User: The target is a FeoC like transcriptional regulator from Cohaesibacter, possibly a single domain of it: MILSDVNRYLRERGRANTSDIATHFGVAPEAVEGMLQMLEARGRVRALPAETSPCGSSCCNCSISKCSSQMWETMQRH
The starting design is an 88-residue minibinder: SNPEENLSLDELADRLEERFDRIMDRKVRKHGKKAKHKLQVAAVRIMKRFDRRFMRLAKTASNKRLARMIDRLIARFDRRLNRILAAA

Structure prediction before any mutation:
Amino acid sequence: MILSDVNRYLRERGRANTSDIATHFGVAPEAVEGMLQMLEARGRVRALPAETSPCGSSCCNCSISKCSSQMWETMQRH
Amino acid sequence: SNPEENLSLDELADRLEERFDRIMDRKVRKHGKKAKHKLQVAAVRIMKRFDRRFMRLAKTASNKRLARMIDRLIARFDRRLNRILAAA
């Protein structure tokens, strides 16, 4: 059950971006985004503003469209 | 306000599941079983469409039964997708 697995993954980590979740579960990034949007509609997670994106450590600094990864945060306590 | 439809929520969920299966069978025929990412995206789009329509309605009406049914339906769609991908 990928939807509940994604929710649990975020609850354990606090924050994760879409690409990290997609890589972890071996799922298309577009599918992960859709699942995160369903969790957001339930109040389980929220999308973080782009300003909080940790883009300075390893992957991004290139074209934002190629390395765009939306950060998500859990709204639930562990 | 549908007196001719005495469908339970379980019967509605069964009808929606059958519709999901028909659409996914069409997608498998179009893209092939090995197009894993395309099938995942297609399935999640269907799930999102149903979730948007029914979860918003459940929230507005404070209908916990409908919300639980939608959660169960989405979980069933997710399991069905995994079975389709594993059968390849």
């Amino acid at each position: 059950m990928i939807l509940s697995d994604v929710n649990r993954y975020l609850r354990e980590r606090g924050r994760a971006n879409t690409s990290d979740i997609a890589t972890h579960f071996g799922v298309a990034p577009e599918a992960v985004e859709g699942m995160l949007q369903m969790l957001e509609a339930r109040g389980r997670v929220r999308a973080l503003p782009a300003e909080t994106s940790p883009c300075g450590s390893s992957c991004c600094n290139c074209s934002i469209s190629k390395c765009s990864s939306q950060m998500w945060e859990t709204m639930q306590r562990h | 306000s549908n007196p001719e439809e005495n469908l339970s929520l379980d019967e509605l969920a069964d009808r929606l599941e059958e519709r999901f299966d028909r659409i996914m069978d069409r997608k498998v025929r179009k893209h092939g079983k090995k197009a894993k990412h395309k099938l995942q995206v297609a399935a999640v789009r269907i799930m999102k469409r149903f979730d948007r329509r029914f979860m918003r309605l459940a929230k507005t009406a404070s209908n916990k039964r409908l919300a639980r049914m939608i959660d169960r339906l989405i979980a069933r769609f997710d399991r069905r997708l995994n079975r389709i991908l594993a059968a390849a």
Where does it sit?

Model: The binder's second helix lies across target V27, A28 and the helical stretch from E30 to R42. Its third helix meets target R42 and the N-terminal M1, I2 and L3. All structures and effects here are model predictions, untested by experiment.

User: The first mutant combines E17I and D51Q. Binder E17, in the first helix, has no steady target contact, while D51, in the second, packs on target M38 and forms a salt bridge with R42. What happens?

Model: The pair is predicted to stabilize the complex, and it becomes the working design. I17 stays off the interface. Q51 gives up the salt bridge but hydrogen-bonds to the backbone of target M38 and packs against M38 and R42. Binder K48 also picks up target M38, D78 picks up L3, and L81 picks up I2. Glutamine's longer, hydrogen-donating side chain plausibly helps, though the edits are not separated.

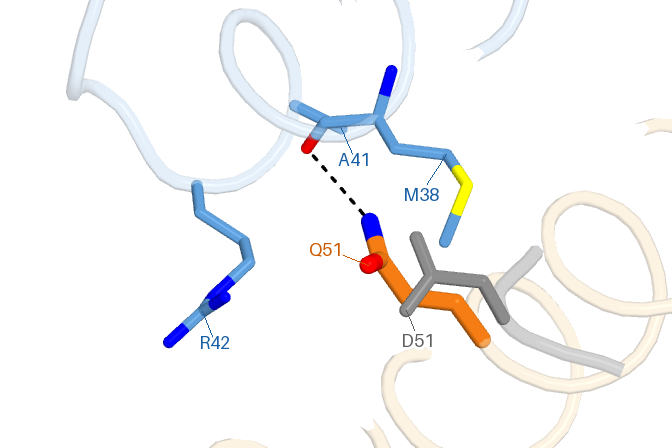
D51Q beside target M38, A41 and R42, with the old side chain gray, the new one orange and target residues blue. Only one of the repeated predictions is pictured each time, with dashes for its possible hydrogen bonds; the text goes by what most predictions agree on, which may be fewer bonds.

User: What about V41W with L81N? Binder V41 rests on target E30, and L81, in the third helix, on I2.

Model: A much weaker binder is expected, with no reliable placement on the target. Tryptophan may be too bulky, or asparagine too polar for I2.

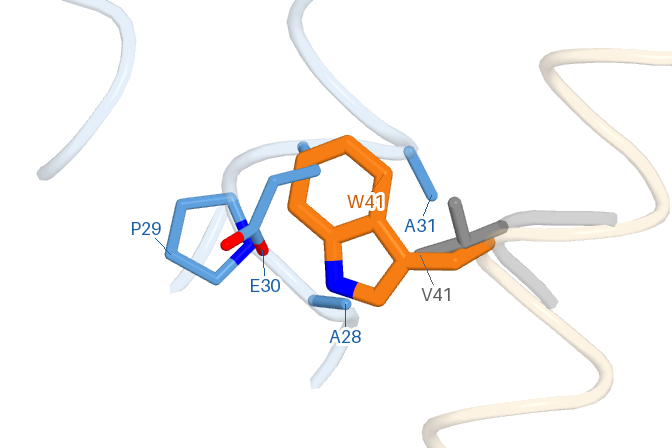
V41W overlaid on the earlier design's pose, near target A28, P29, E30 and A31.

User: And V44T with K48E? Binder V44 sits against target A31, G34 and M35, while K48 hydrogen-bonds to Q37 and touches M38.

Model: These edits are predicted to destabilize the complex severely, leaving its arrangement uncertain. Threonine brings a hydroxyl to a nonpolar patch, and glutamate shortens the side chain and reverses its charge. Either could be responsible.

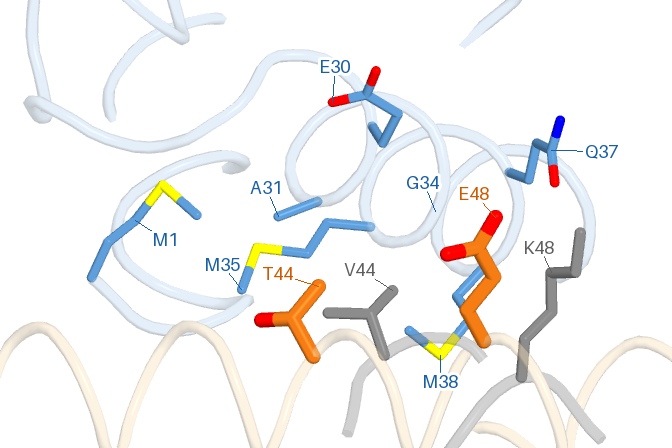
V44T and K48E with target A31, G34, M35, Q37 and M38.

User: Suppose V44T is paired instead with M47F, where the binder's methionine leans on target M38.

Model: Predicted binding is far weaker, again without a dependable pose. The shared V44T casts suspicion on polarity at 44, but it never appears alone, and a rigid ring at 47 might also fit poorly.

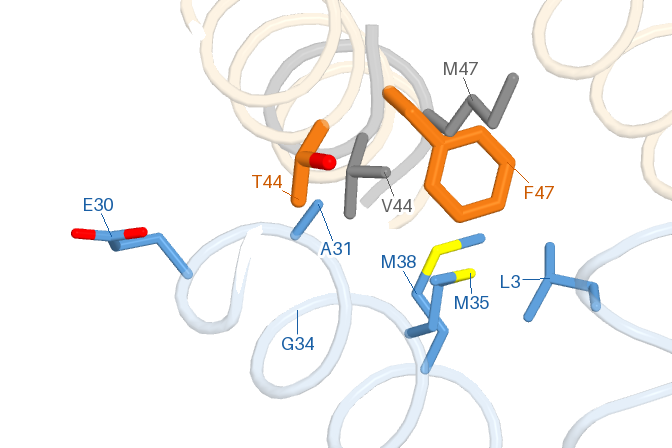
V44T and M47F overlaid on the earlier design's pose, near target A31, G34, M35 and M38.

User: How do Q51M and L81F fare? Binder Q51 has its backbone bond to target M38 and its packing on M38 and R42, and L81 touches I2.

Model: The prediction is a strongly destabilized complex. F81 reaches target V27 and M35 as well as I2, but M51 keeps only the packing on M38. Losing the hydrogen bond may outweigh the added contacts, or the ring may itself be unfavorable.

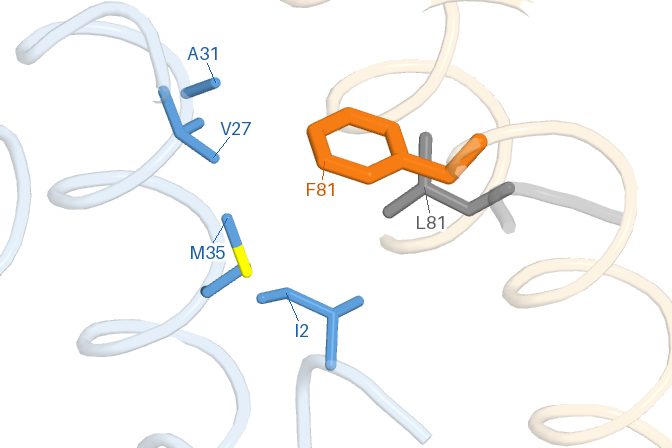
L81F among target I2, V27, A31 and M35.

User: What if that same glutamine changes alone, as Q51H?

Model: This mutant is expected to be a much weaker binder. H51 touches target M38 but lacks the backbone bond and the R42 contact, and binder L81 loses target I2. Histidine can donate a hydrogen bond, so glutamine's reach and flexibility probably matter along with its polarity.

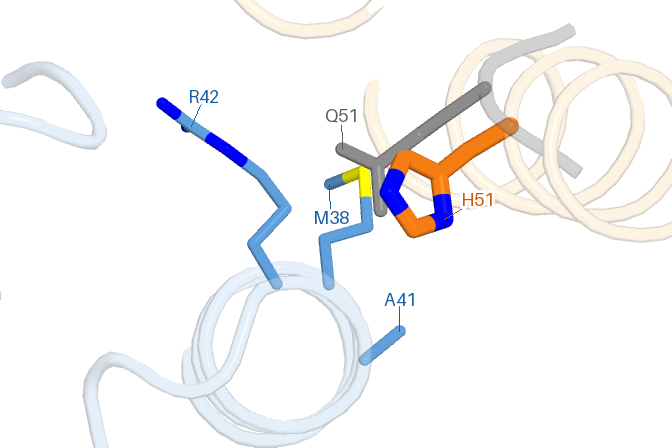
Q51H next to target M38, A41 and R42.

User: Binder A75, in the third helix, has no steady target contact in the working design. What does A75R do?

Model: Predicted stability is essentially unchanged, and the edit is not kept. Binder D78 gains a bond to the backbone of target S4, but R75 finds no lasting partner, which may explain the indifference.

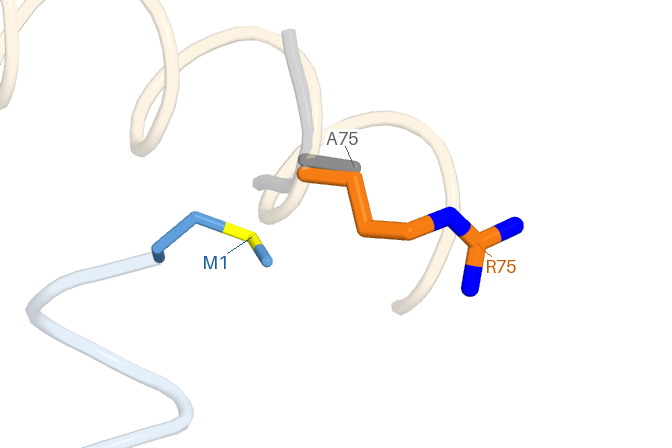
A75R near target M1.

User: How about V41I with D78Y? Binder V41 contacts target E30. D78 packs on M1, I2 and L3 and hydrogen-bonds to the backbone of I2 and L3.

Model: Together they are predicted to destabilize the complex greatly. I41 adds target A28, and Y78 packs on I2, L3 and M35, but the backbone bonds vanish and binder L81 loses I2. A carboxylate suits the exposed backbone NH groups at the start of a helix, so its removal is the likelier cause, although V41I may contribute.

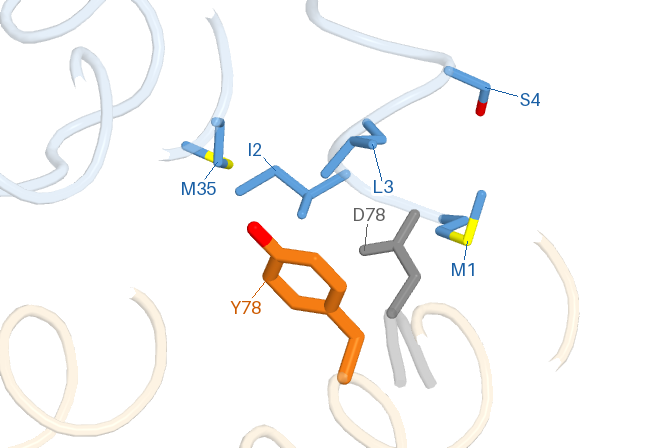
D78Y with target M1, I2, L3, S4 and M35.

User: Binder Q40, in the second helix, touches target V27 and hydrogen-bonds to the backbone of A28. What comes of Q40L?

Model: A stronger binder is expected, and this becomes the working design. L40 trades the hydrogen bond for packing on target V27, A31 and M35, a nonpolar patch that likely prefers leucine to an amide. The surroundings shift too. Binder D78 bonds to the backbone of target S4 and L81 reaches L3, while V44 loses its packing on A31, Q51 on R42 and D78 on I2.

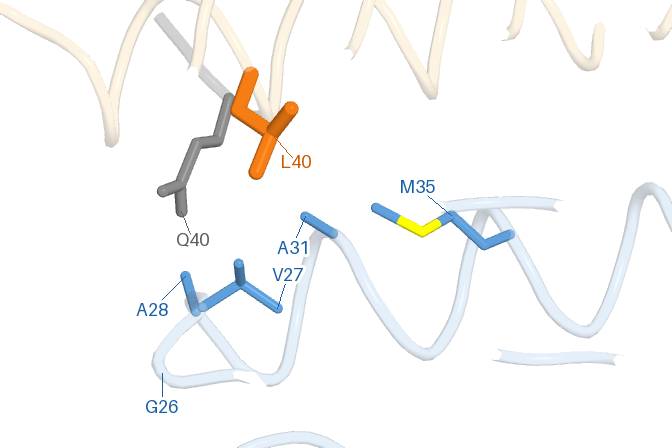
Q40L among target V27, A28, A31 and M35.

User: With that leucine against target V27, A31 and M35, what is the effect of L40K?

Model: It is predicted to destabilize the complex heavily, and no clear binding pose emerges. Lysine has a long hydrocarbon stem, but burying its charged tip in this patch is probably costly.

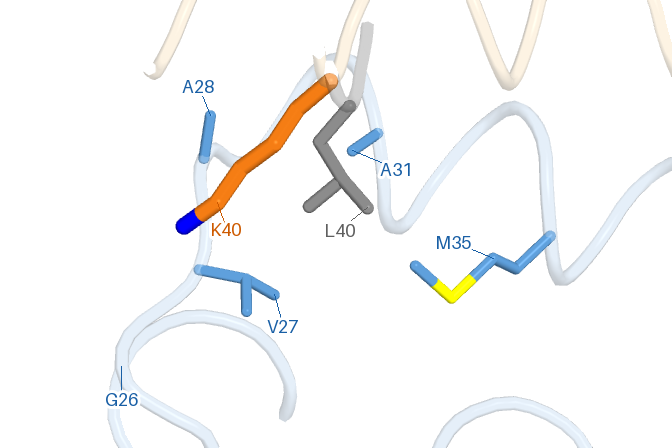
L40K overlaid on the earlier design's pose, near target V27, A28, A31 and M35.

User: And N82M? In the working design, N82 of the third helix packs on target M1 and hydrogen-bonds to the backbone of I2.

Model: Expected binding is much weaker. M82 still touches target M1 but cannot make the hydrogen bond. Binder V44 regains target A31, while L81 loses L3 and L85 loses I2. The amide seems to hold the target's N-terminus where these leucines can reach it.

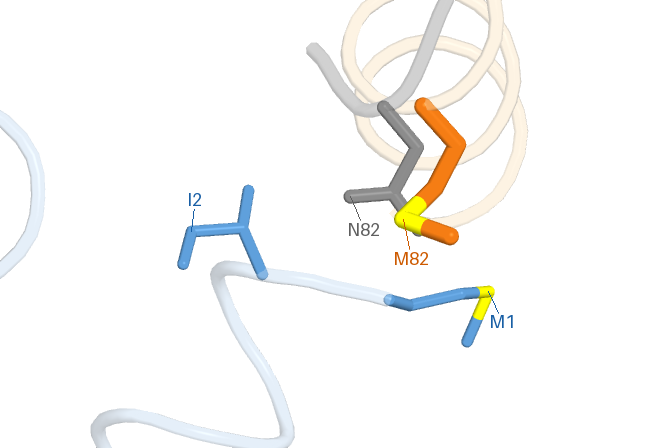
N82M beside target M1 and I2.

User: What of N6Q with H37N? Binder N6 is in a loop with no steady target contact, and H37, in the second helix, touches target A28.

Model: The complex is predicted to be about as stable as before, so neither edit is carried forward. Q6 remains off the interface and N37 keeps the A28 contact. A salt bridge appears between binder R45 and target E30, without evident benefit.

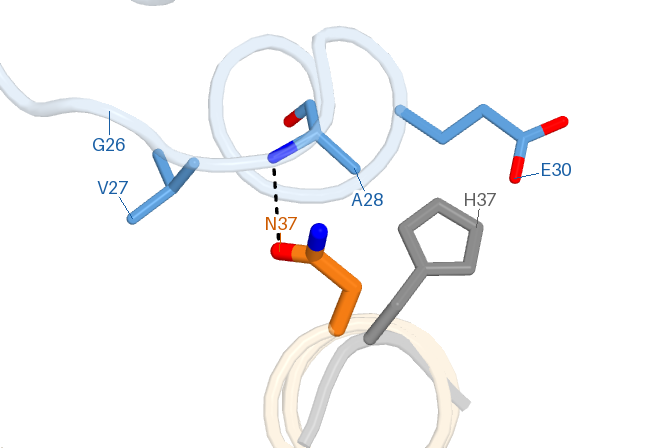
H37N near target V27, A28 and E30.

User: Take A35R with I74M. Binder A35 is a loop residue with no steady target contact, and I74, in the third helix, now packs on target R42.

Model: This mutant is expected to be a weaker binder. R35 finds no steady partner, while M74 touches target M38 as well as R42. Binder V44 gains target A31, K48 gains G34, and D78 adds a hydrogen bond to S4. These contacts do not explain the decline, and neither edit can be singled out.

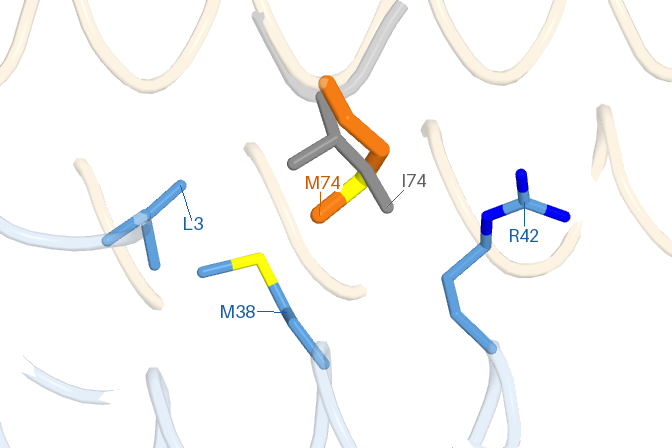
I74M with target L3, M38 and R42.

User: What does H37N do on its own, replacing the histidine that touches target A28?

Model: It makes no appreciable difference to predicted stability, and the working design keeps H37. Asparagine makes the same A28 contact, suggesting that the ring is dispensable.

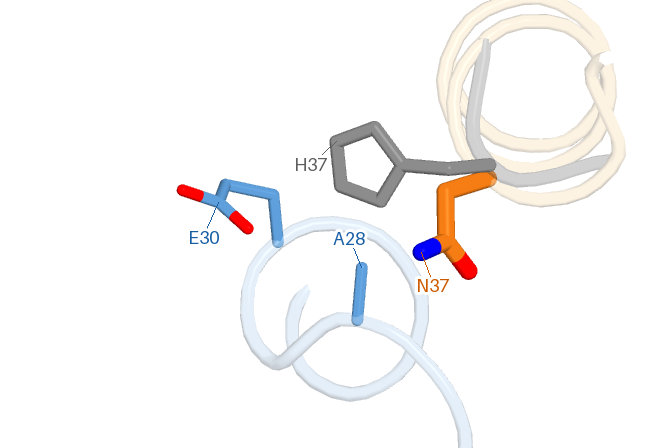
H37N beside target A28 and E30.

User: How about L40R and V41L together? Binder L40 covers target V27, A31 and M35, and V41 meets E30.

Model: Major destabilization is predicted, with no trustworthy pose. As with lysine, a charge on the nonpolar patch is the likely problem, though V41L may add to it.

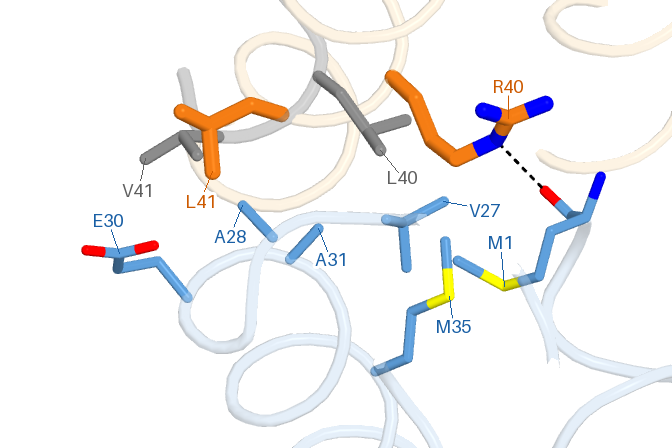
L40R and V41L with target V27, A28, E30, A31 and M35.

User: And D78N with L85M? Binder D78 packs on target M1 and L3 and bonds to the backbone of I2, L3 and S4. L85, further along the third helix, touches I2.

Model: The expected result is a far weaker binder whose position is unresolved. Asparagine is close to aspartate in size, but it lacks the charge and swaps an accepting oxygen for a donor group, which may spoil the grip on the backbone. A role for L85M cannot be excluded.

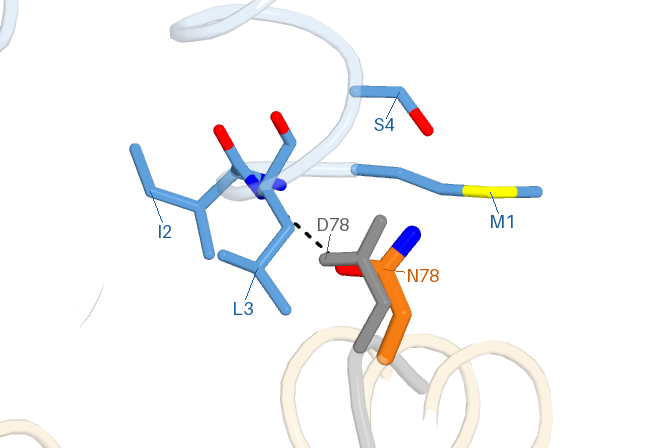
D78N next to target M1, I2, L3 and S4.

User: What happens with L40Q and Q51D? They replace the leucine on target V27, A31 and M35 and the glutamine bonded to the M38 backbone, leaving only E17I changed from the start.

Model: The reversal is predicted to destabilize the complex sharply. Q40 recovers its bond to the backbone of target A28 and D51 its salt bridge with R42, while binder V44 and D78 again pack on target A31 and I2, respectively. However, binder D71 loses its salt bridge with target R44, D78 its bond to S4, and L81 its contact with I2. This suggests that E17I alone does not account for the overall gain.

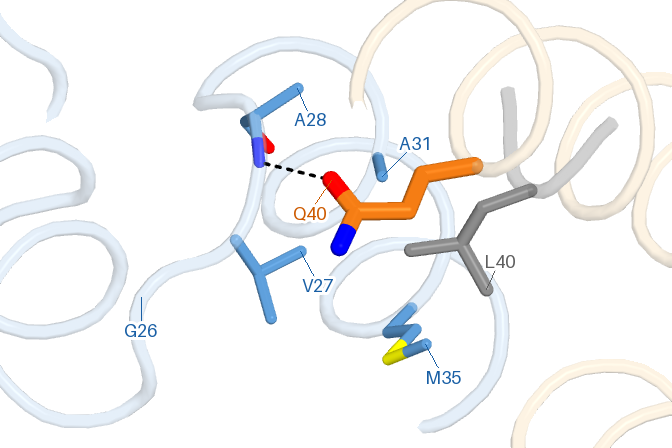
L40Q among target V27, A28, A31 and M35.

User: Which design is best overall, and what does this target want?

Model: The best carries E17I, Q40L and D51Q, and is expected to be a much stronger binder than the start, with a confidently modelled interface: SNPEENLSLDELADRLIERFDRIMDRKVRKHGKKAKHKLLVAAVRIMKRFQRRFMRLAKTASNKRLARMIDRLIARFDRRLNRILAAA

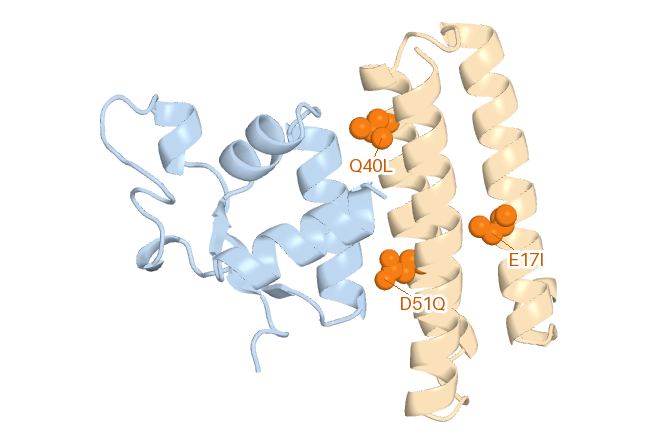
The whole final complex, with the target pale blue, the binder pale orange and side chains that differ from the start as orange spheres.

On the binder's second helix, the predictions favor leucine at 40 for target V27, A31 and M35, and glutamine at 51 for the M38 backbone. They also support keeping V41, V44, M47 and K48 along the target's E30 to M38 stretch, though that evidence comes from paired edits.

On the third helix, they favor D78 and N82 as hydrogen-bonding partners for the target's N-terminal backbone, with L81 and L85 packing on I2. Binder D71, which pairs with target R42 and R44, is never varied. Position 37 tolerates asparagine, and 75 tolerates arginine.

The predictions argue against a positive charge at 40, histidine at 51 and, less certainly, polarity at 44. Above all, they disfavor trading the backbone bonds at 51, 78 or 82 for bulkier packing.